The target is the bacterial UPF0235 protein VMP03_15980.

Target sequence: MAGEGVWRVGGDLLLDVRLTPRADRDRIDGPSTLSDDATVLAVRVRAVPEDGKANAALTMLLAKALGLPKSRVTLETGATQRRKTLRIADADDAVEAAVRALLAR

Starting nanobody, numbered sequentially along the chain: QVQLVESGGGSVQPGESLRLSCQASGRIFRFLTMAWYRQAPGKQRELVARISTSGSTTYGDSAWGRFTISRDNTRNTVYLQMTSLNVEDTAVYYCNGEFTFPGDPGLVVDYWGRGTQVTVSS

Backbone model:
Amino acid sequence: MAGEGVWRVGGDLLLDVRLTPRADRDRIDGPSTLSDDATVLAVRVRAVPEDGKANAALTMLLAKALGLPKSRVTLETGATQRRKTLRIADADDAVEAAVRALLAR
Amino acid sequence: QVQLVESGGGSVQPGESLRLSCQASGRIFRFLTMAWYRQAPGKQRELVARISTSGSTTYGDSAWGRFTISRDNTRNTVYLQMTSLNVEDTAVYYCNGEFTFPGDPGLVVDYWGRGTQVTVSS
């Protein structure tokens, strides 16, 4: 299920992302297929990678797009890597539909 | 992946009725604004009818007074009931589903069916 870019764990969703920091804008780009055939959500942010700033910008951008409070989107793994896993807490069917729509762009 | 599959197209005579159906795969249907579009040969695609997630409807000029859009969320299906058909209604009819993100209404994802042919002729 991790190969699809999104999967459910209990009431939460996990989402694989590839983050590009230092970009010219914040943007959720859509699905991207990595060299190991894994699907990730490609996201770019203006924020620099230092001191967790890009990670904070990523989670904030995702929470905004999904209409969720900032605290519902957290970093699960990959704090120092471009490929990351986010946790979306208490994701109901509406939130799941939104996340899957991002991966269908 | 979300797929939209239209059915119910065919050939009829002027004045007759048809009912088109479009069924969505997956669990996303109830979160989509659904619509029917049509495209006749040599013409641009045009909106026929739209129905929101809450059931509010909008009709294009060509559908006025003759067509009714409805949805059944338990069957993941949208319908177009067409009455009083005339030759100018001959077209391919396309099902559309639109997902709009709560926090970014400018971010939109559209899903399209392959279309179903409706032919009205004597």

Every structure here, and every gain, loss or tie in binding, is a computational estimate and not a measurement.

The first mutant swaps F to Y at position 31, in the binder's CDR1, and the predicted effect on binding is neutral. Tyrosine rests against the target's D93, A94 and A97 just as phenylalanine does, and its hydroxyl adds no contact. Nearby, the binder's R30 loses its salt bridge to target D93. The starting design stays in place.

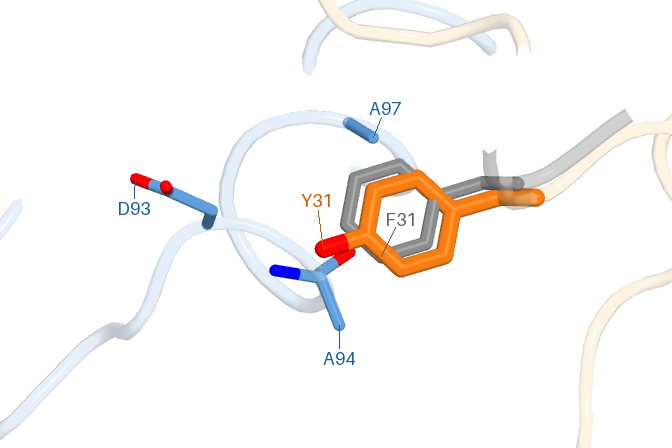
F to Y at binder position 31, with the old side chain in gray, the new one in orange and target D93, A94 and A97 in blue. Only one of the repeated predictions is pictured each time, with dashes for its possible hydrogen bonds; the discussion ignores those that don't recur across predictions.

Pairing F to Y at position 31 with D to I at position 104, in CDR3, gives a mutant predicted to bind tighter than the starting design. Y31 now also hydrogen bonds to the backbone of target A94, and isoleucine settles against target A65, which aspartate only grazed. The binder gives up the R30 salt bridge and a backbone hydrogen bond from G103 to target A65. Since Y31 alone is neutral, the gain probably depends on placing a nonpolar side chain by A65, though I104 is not tested without Y31. Both swaps are carried forward.

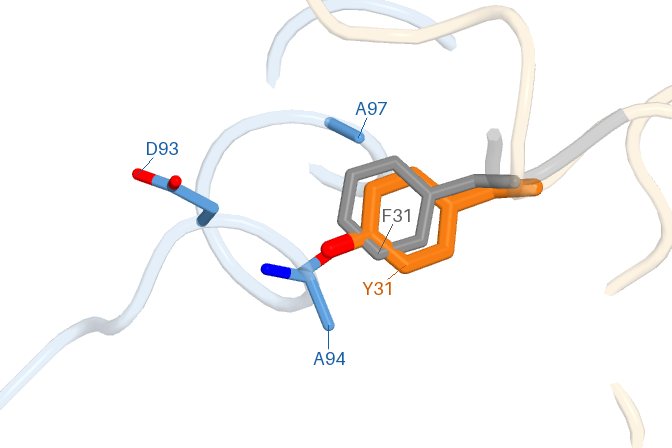
F to Y at position 31, beside target D93, A94 and A97.

The computed effect of Y to Q at position 111, in CDR3, is strongly negative. The tyrosine ring lies against target A104, whereas glutamine hydrogen bonds to that residue's backbone. The polar link is apparently poor compensation for a broad ring over a methyl group. Y111 stays.

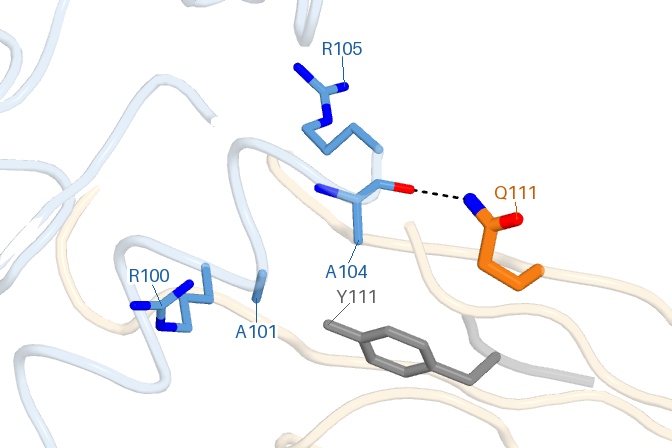
Y to Q at position 111, near target R100, A101, A104 and R105.

Swapping Y to H at position 31 together with L to A at position 107, in CDR3, is predicted to be highly detrimental. The mutant cannot be placed reliably on the target, so only the old contacts offer clues. Histidine is smaller than the tyrosine covering target D93, A94 and A97, and alanine lacks the reach of the leucine touching target L102 and R105. Either loss could be responsible, and neither swap is kept.

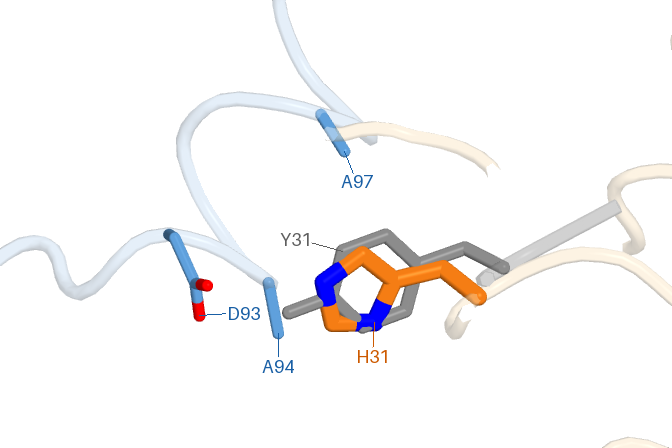
Y to H at position 31, beside target D93, A94 and A97.

With F to I at position 99 and I to F at position 104, both in CDR3, the mutant is expected to bind far more weakly than the best design so far. No dependable binding arrangement emerges. The binder's F99 spans target A97, A98 and A101, small helical residues that leave room for a flat ring. Isoleucine may cover them poorly, or phenylalanine may be too bulky beside target A65. Both swaps are dropped.

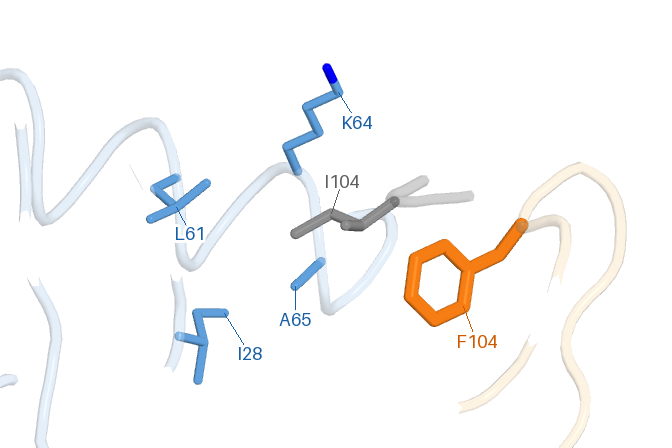
I to F at position 104, laid onto the earlier design's pose, near target I28, L61, K64 and A65.

The modelled effect of F to E at position 101, in CDR3, is sharply negative. Phenylalanine sits against target A98 and L102, and with glutamate the position of the binder becomes uncertain. A carboxylate is costly to strip of water, and neither nonpolar neighbor offers it a side-chain partner, which likely explains the loss. F101 stays.

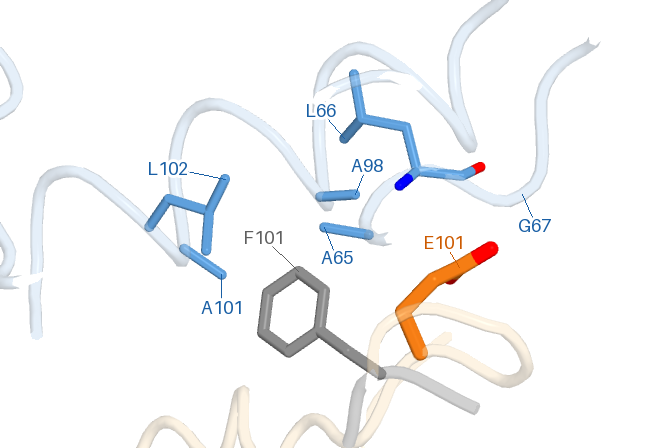
F to E at position 101, laid onto the earlier design's pose, near target A65, L66, G67, A98, A101 and L102.

The effect of Y to F at position 111 on predicted binding is favorable. Tyrosine contacts target A104, while phenylalanine contacts both A104 and A101. Removing the hydroxyl seems to let the ring lie more fully across the two alanines. Taken with the glutamine result, this suggests that the site prefers nonpolar surface to hydrogen bonding. This mutant becomes the best design so far.

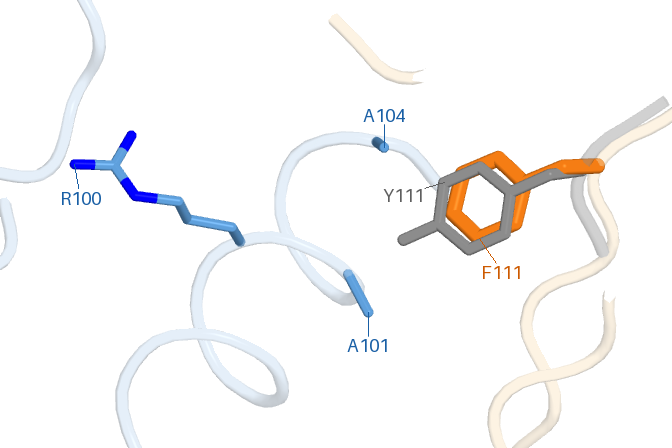
Y to F at position 111, near target R100, A101 and A104.

A mutant with T to R at position 100, in CDR3, and F to Y at position 111 is predicted to bind more weakly. Neither side chain at binder position 100 engages the target consistently, and the restored tyrosine only brushes target A101 and A104. The binder's F101 picks up target A101, but its I28 lets go of that residue and its L107 loses target L102. The decline agrees with the preference just seen at position 111, although arginine may contribute. Neither swap is retained.

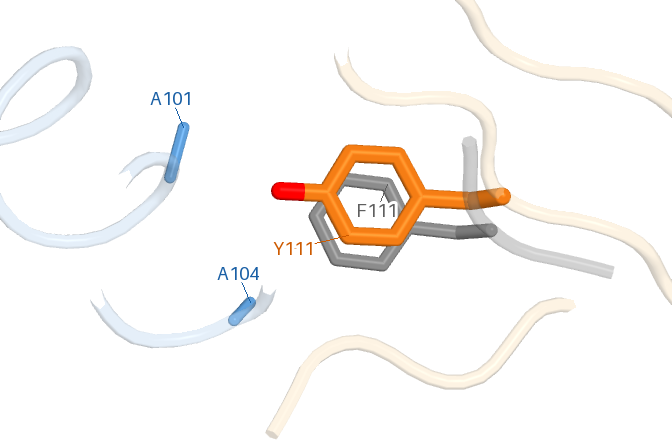
F to Y at position 111, beside target A101 and A104.

The computed effect of I to L at position 104 plus V to E at position 109, in CDR3, is strongly negative, and no trustworthy complex results. Leucine preserves the nonpolar character beside target A65, so suspicion falls on glutamate, which replaces a valine nestled against target A101 and R105. Arginine might seem a natural partner for an acid, but its long hydrocarbon stem can also serve as a packing surface. The two effects cannot be separated, and both swaps are discarded.

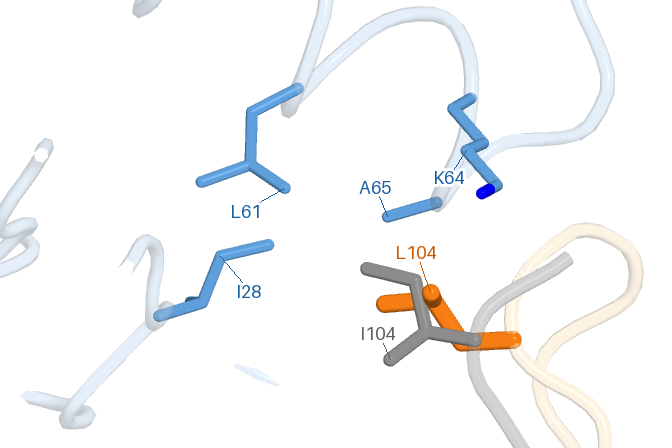
I to L at position 104, near target I28, L61, K64 and A65.

The effect of R to K at position 27, in CDR1, is predicted to be neutral. Arginine forms a salt bridge with target D93, while lysine makes no lasting contact despite having the same charge. The bridge therefore appears to add little, as is common for ion pairs exposed to water. R27 is left in place.

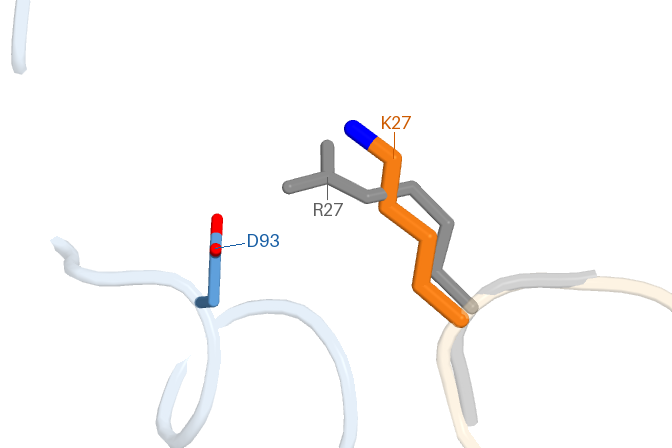
R to K at position 27, near target D93.

Combining R to Y at position 27 with F to V at position 99 gives weaker predicted binding than the best design so far. Y27 trades the salt bridge for contact with target E96, A97 and R100, while V99 keeps target A101 but no longer reaches A97 or A98. The binder's V109 gains target L102, but its I28 loses target A101 and its Y31 loses the hydrogen bond to target A94. Because the bridge looks dispensable, the smaller side chain at position 99 is the likelier cause, though this is unproven. Neither swap is adopted.

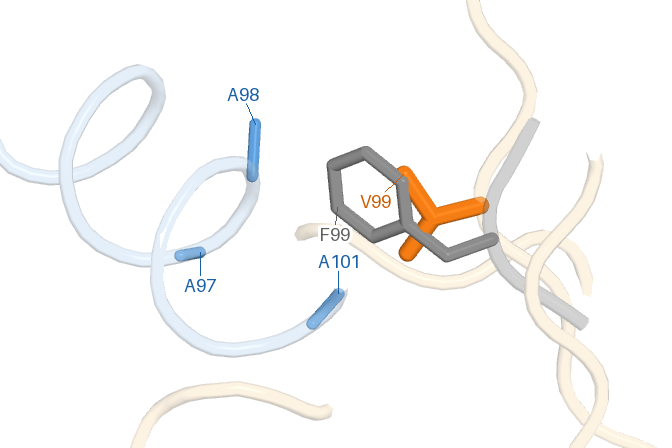
F to V at position 99, beside target A97, A98 and A101.

The modelled effect of F to Y at position 99 with F to T at position 111 is very negative, leaving the binder without a well-defined placement. Both phenylalanines normally lie over target alanines and share A101. One swap brings a hydroxyl to this nonpolar surface, and the other replaces a ring with a short polar side chain. Either could spoil the fit, and both phenylalanines stay.

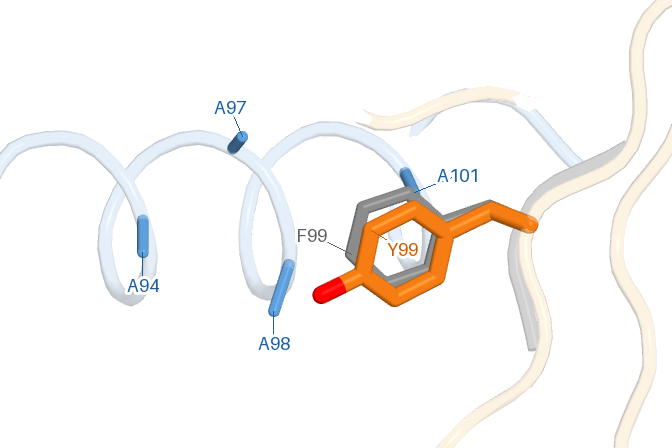
F to Y at position 99, near target A94, A97, A98 and A101.

Swapping V to L at position 109 is predicted to be severely detrimental. No convincing complex is obtained, even though leucine is nonpolar and only one carbon larger. Valine's compact, branched shape may suit the space against target A101 and R105, or help hold the loop in shape. V109 stays.

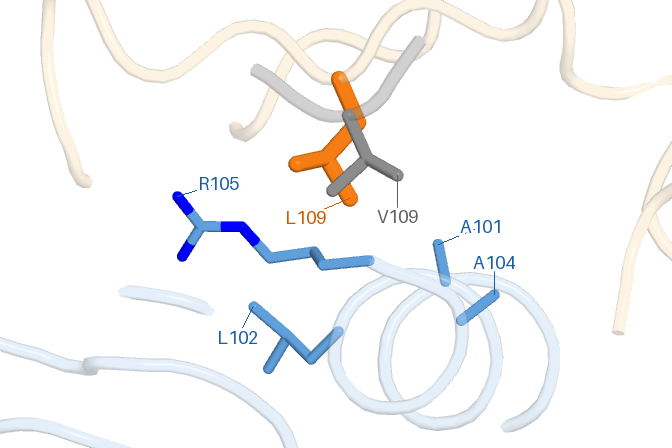
V to L at position 109, near target A101, L102, A104 and R105.

With F to L at position 101 and V to L at position 109, the mutant is expected to bind far more weakly than the best design so far. L101 keeps target A98 and L102, and L109 adds target L102 to the valine's contacts, but the binder shifts. Its V2 meets target A104, its P102 meets target L66, and its G103 regains the backbone bond to target A65. Meanwhile the binder loses the R27 salt bridge, the Y31 hydrogen bond and the contact between L107 and target L102. The shift is consistent with leucine fitting poorly at position 109, a swap already damaging alone. Both swaps are set aside.

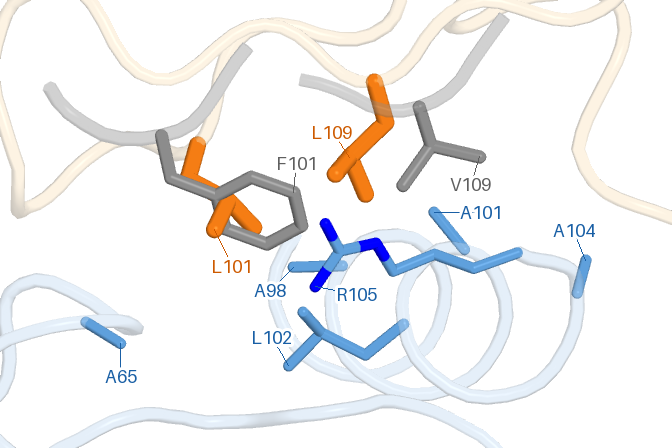
F to L at position 101 and V to L at position 109, near target A65, A98, A101, L102, A104 and R105.

The computed effect of G to S at position 103 and L to Y at position 107, both in CDR3, is strongly negative. Serine rests against target K64, which glycine scarcely reached, and hydrogen bonds to its backbone. Tyrosine keeps target L102 and R105, adds target I28 and G30, and bonds to the L102 backbone. Target A101 gains the binder's F101 but loses its V109. These mostly richer contacts do not explain the result, and neither swap is kept.

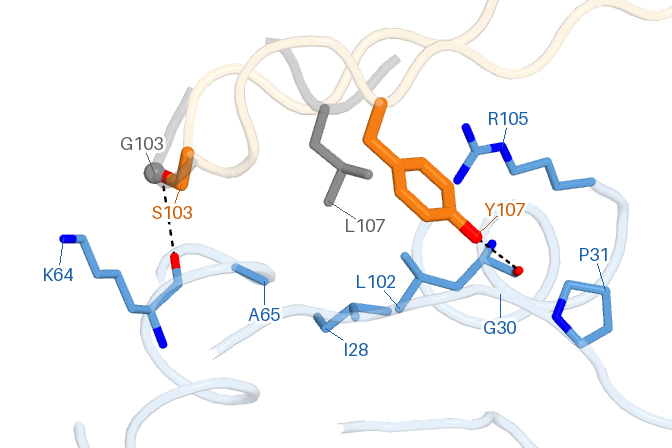
L to Y at position 107 and G to S at position 103, near target I28, G30, P31, K64, A65, L102 and R105.

Swapping T to S at position 53, in CDR2, along with I to T at position 104 is predicted to be highly detrimental. Position 53 stays clear of the target, while T104 only skims target A65. The binder's I28 gains target A97, but Y31 loses its hydrogen bond, and R27 leaves target D93 for a spot near the like-charged target R100. Reduced nonpolar contact at position 104 is a plausible cause, echoing the original aspartate, though the swaps are not tested apart. Both are dropped.

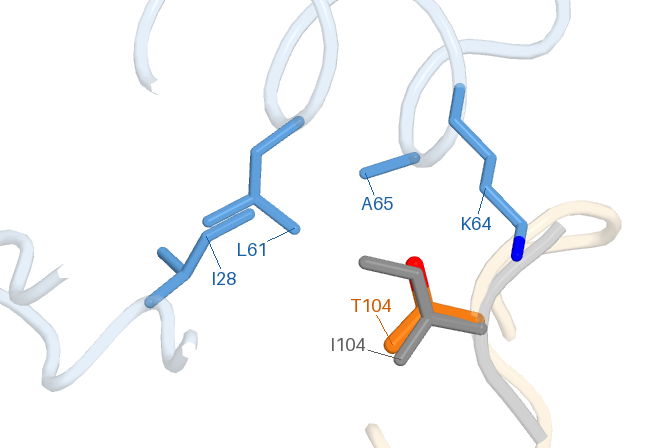
I to T at position 104, near target I28, L61, K64 and A65.

A mutant with Y to L at position 31 and V to E at position 109 is predicted to bind far more weakly, and its placement is unresolved. Leucine has neither the ring that covers target D93, A94 and A97 nor a hydroxyl for hydrogen bonding. Glutamate again brings charge beside target A101, and its presence in two poor mutants makes it suspect without clearing leucine. Neither swap is carried forward.

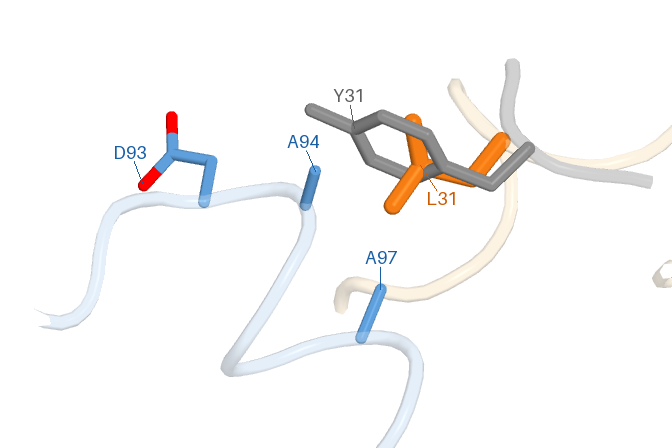
Y to L at position 31, beside target D93, A94 and A97.

The best design overall carries F to Y at position 31, D to I at position 104 and Y to F at position 111. It is predicted to bind far better than the starting nanobody, with moderate confidence in the modelled interface.

Final sequence: QVQLVESGGGSVQPGESLRLSCQASGRIFRYLTMAWYRQAPGKQRELVARISTSGSTTYGDSAWGRFTISRDNTRNTVYLQMTSLNVEDTAVYYCNGEFTFPGIPGLVVDFWGRGTQVTVSS

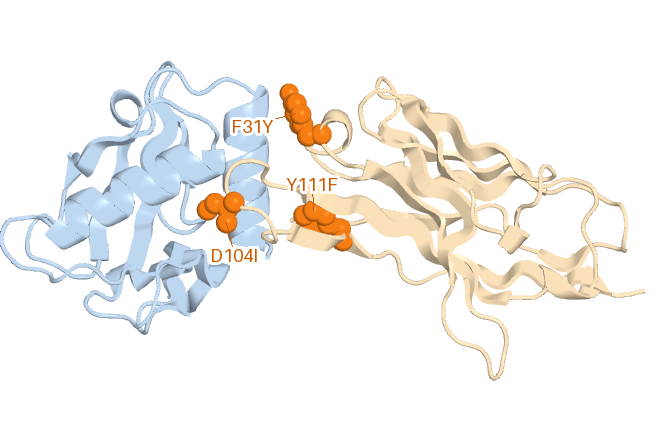
The final complex, with the target in pale blue, the binder in pale orange and the side chains that differ from the start as orange spheres.

For this target, the predictions favor nonpolar cover over the alanine-rich helical face running from A94 to A104, supplied mainly by CDR3. They favor phenylalanine at binder position 101 against target A98 and L102, phenylalanine at 111 across target A101 and A104, and a compact valine at 109 against target A101 and R105. Each of these is supported by a single swap. With less direct support, they favor phenylalanine at 99 over target A97, A98 and A101, isoleucine at 104 against target A65, and leucine at 107 against target L102 and R105. In CDR1, an aromatic ring at 31 suits target D93, A94 and A97, with tyrosine and phenylalanine about equal on their own, while the salt bridge from position 27 seems optional.

The predictions disfavor charge at binder position 101 and probably 109, polar groups at 111 and probably 104, and even a modest enlargement at 109. They also give no reason to trade a well-fitted nonpolar side chain for an extra hydrogen bond or a wider spread of contacts.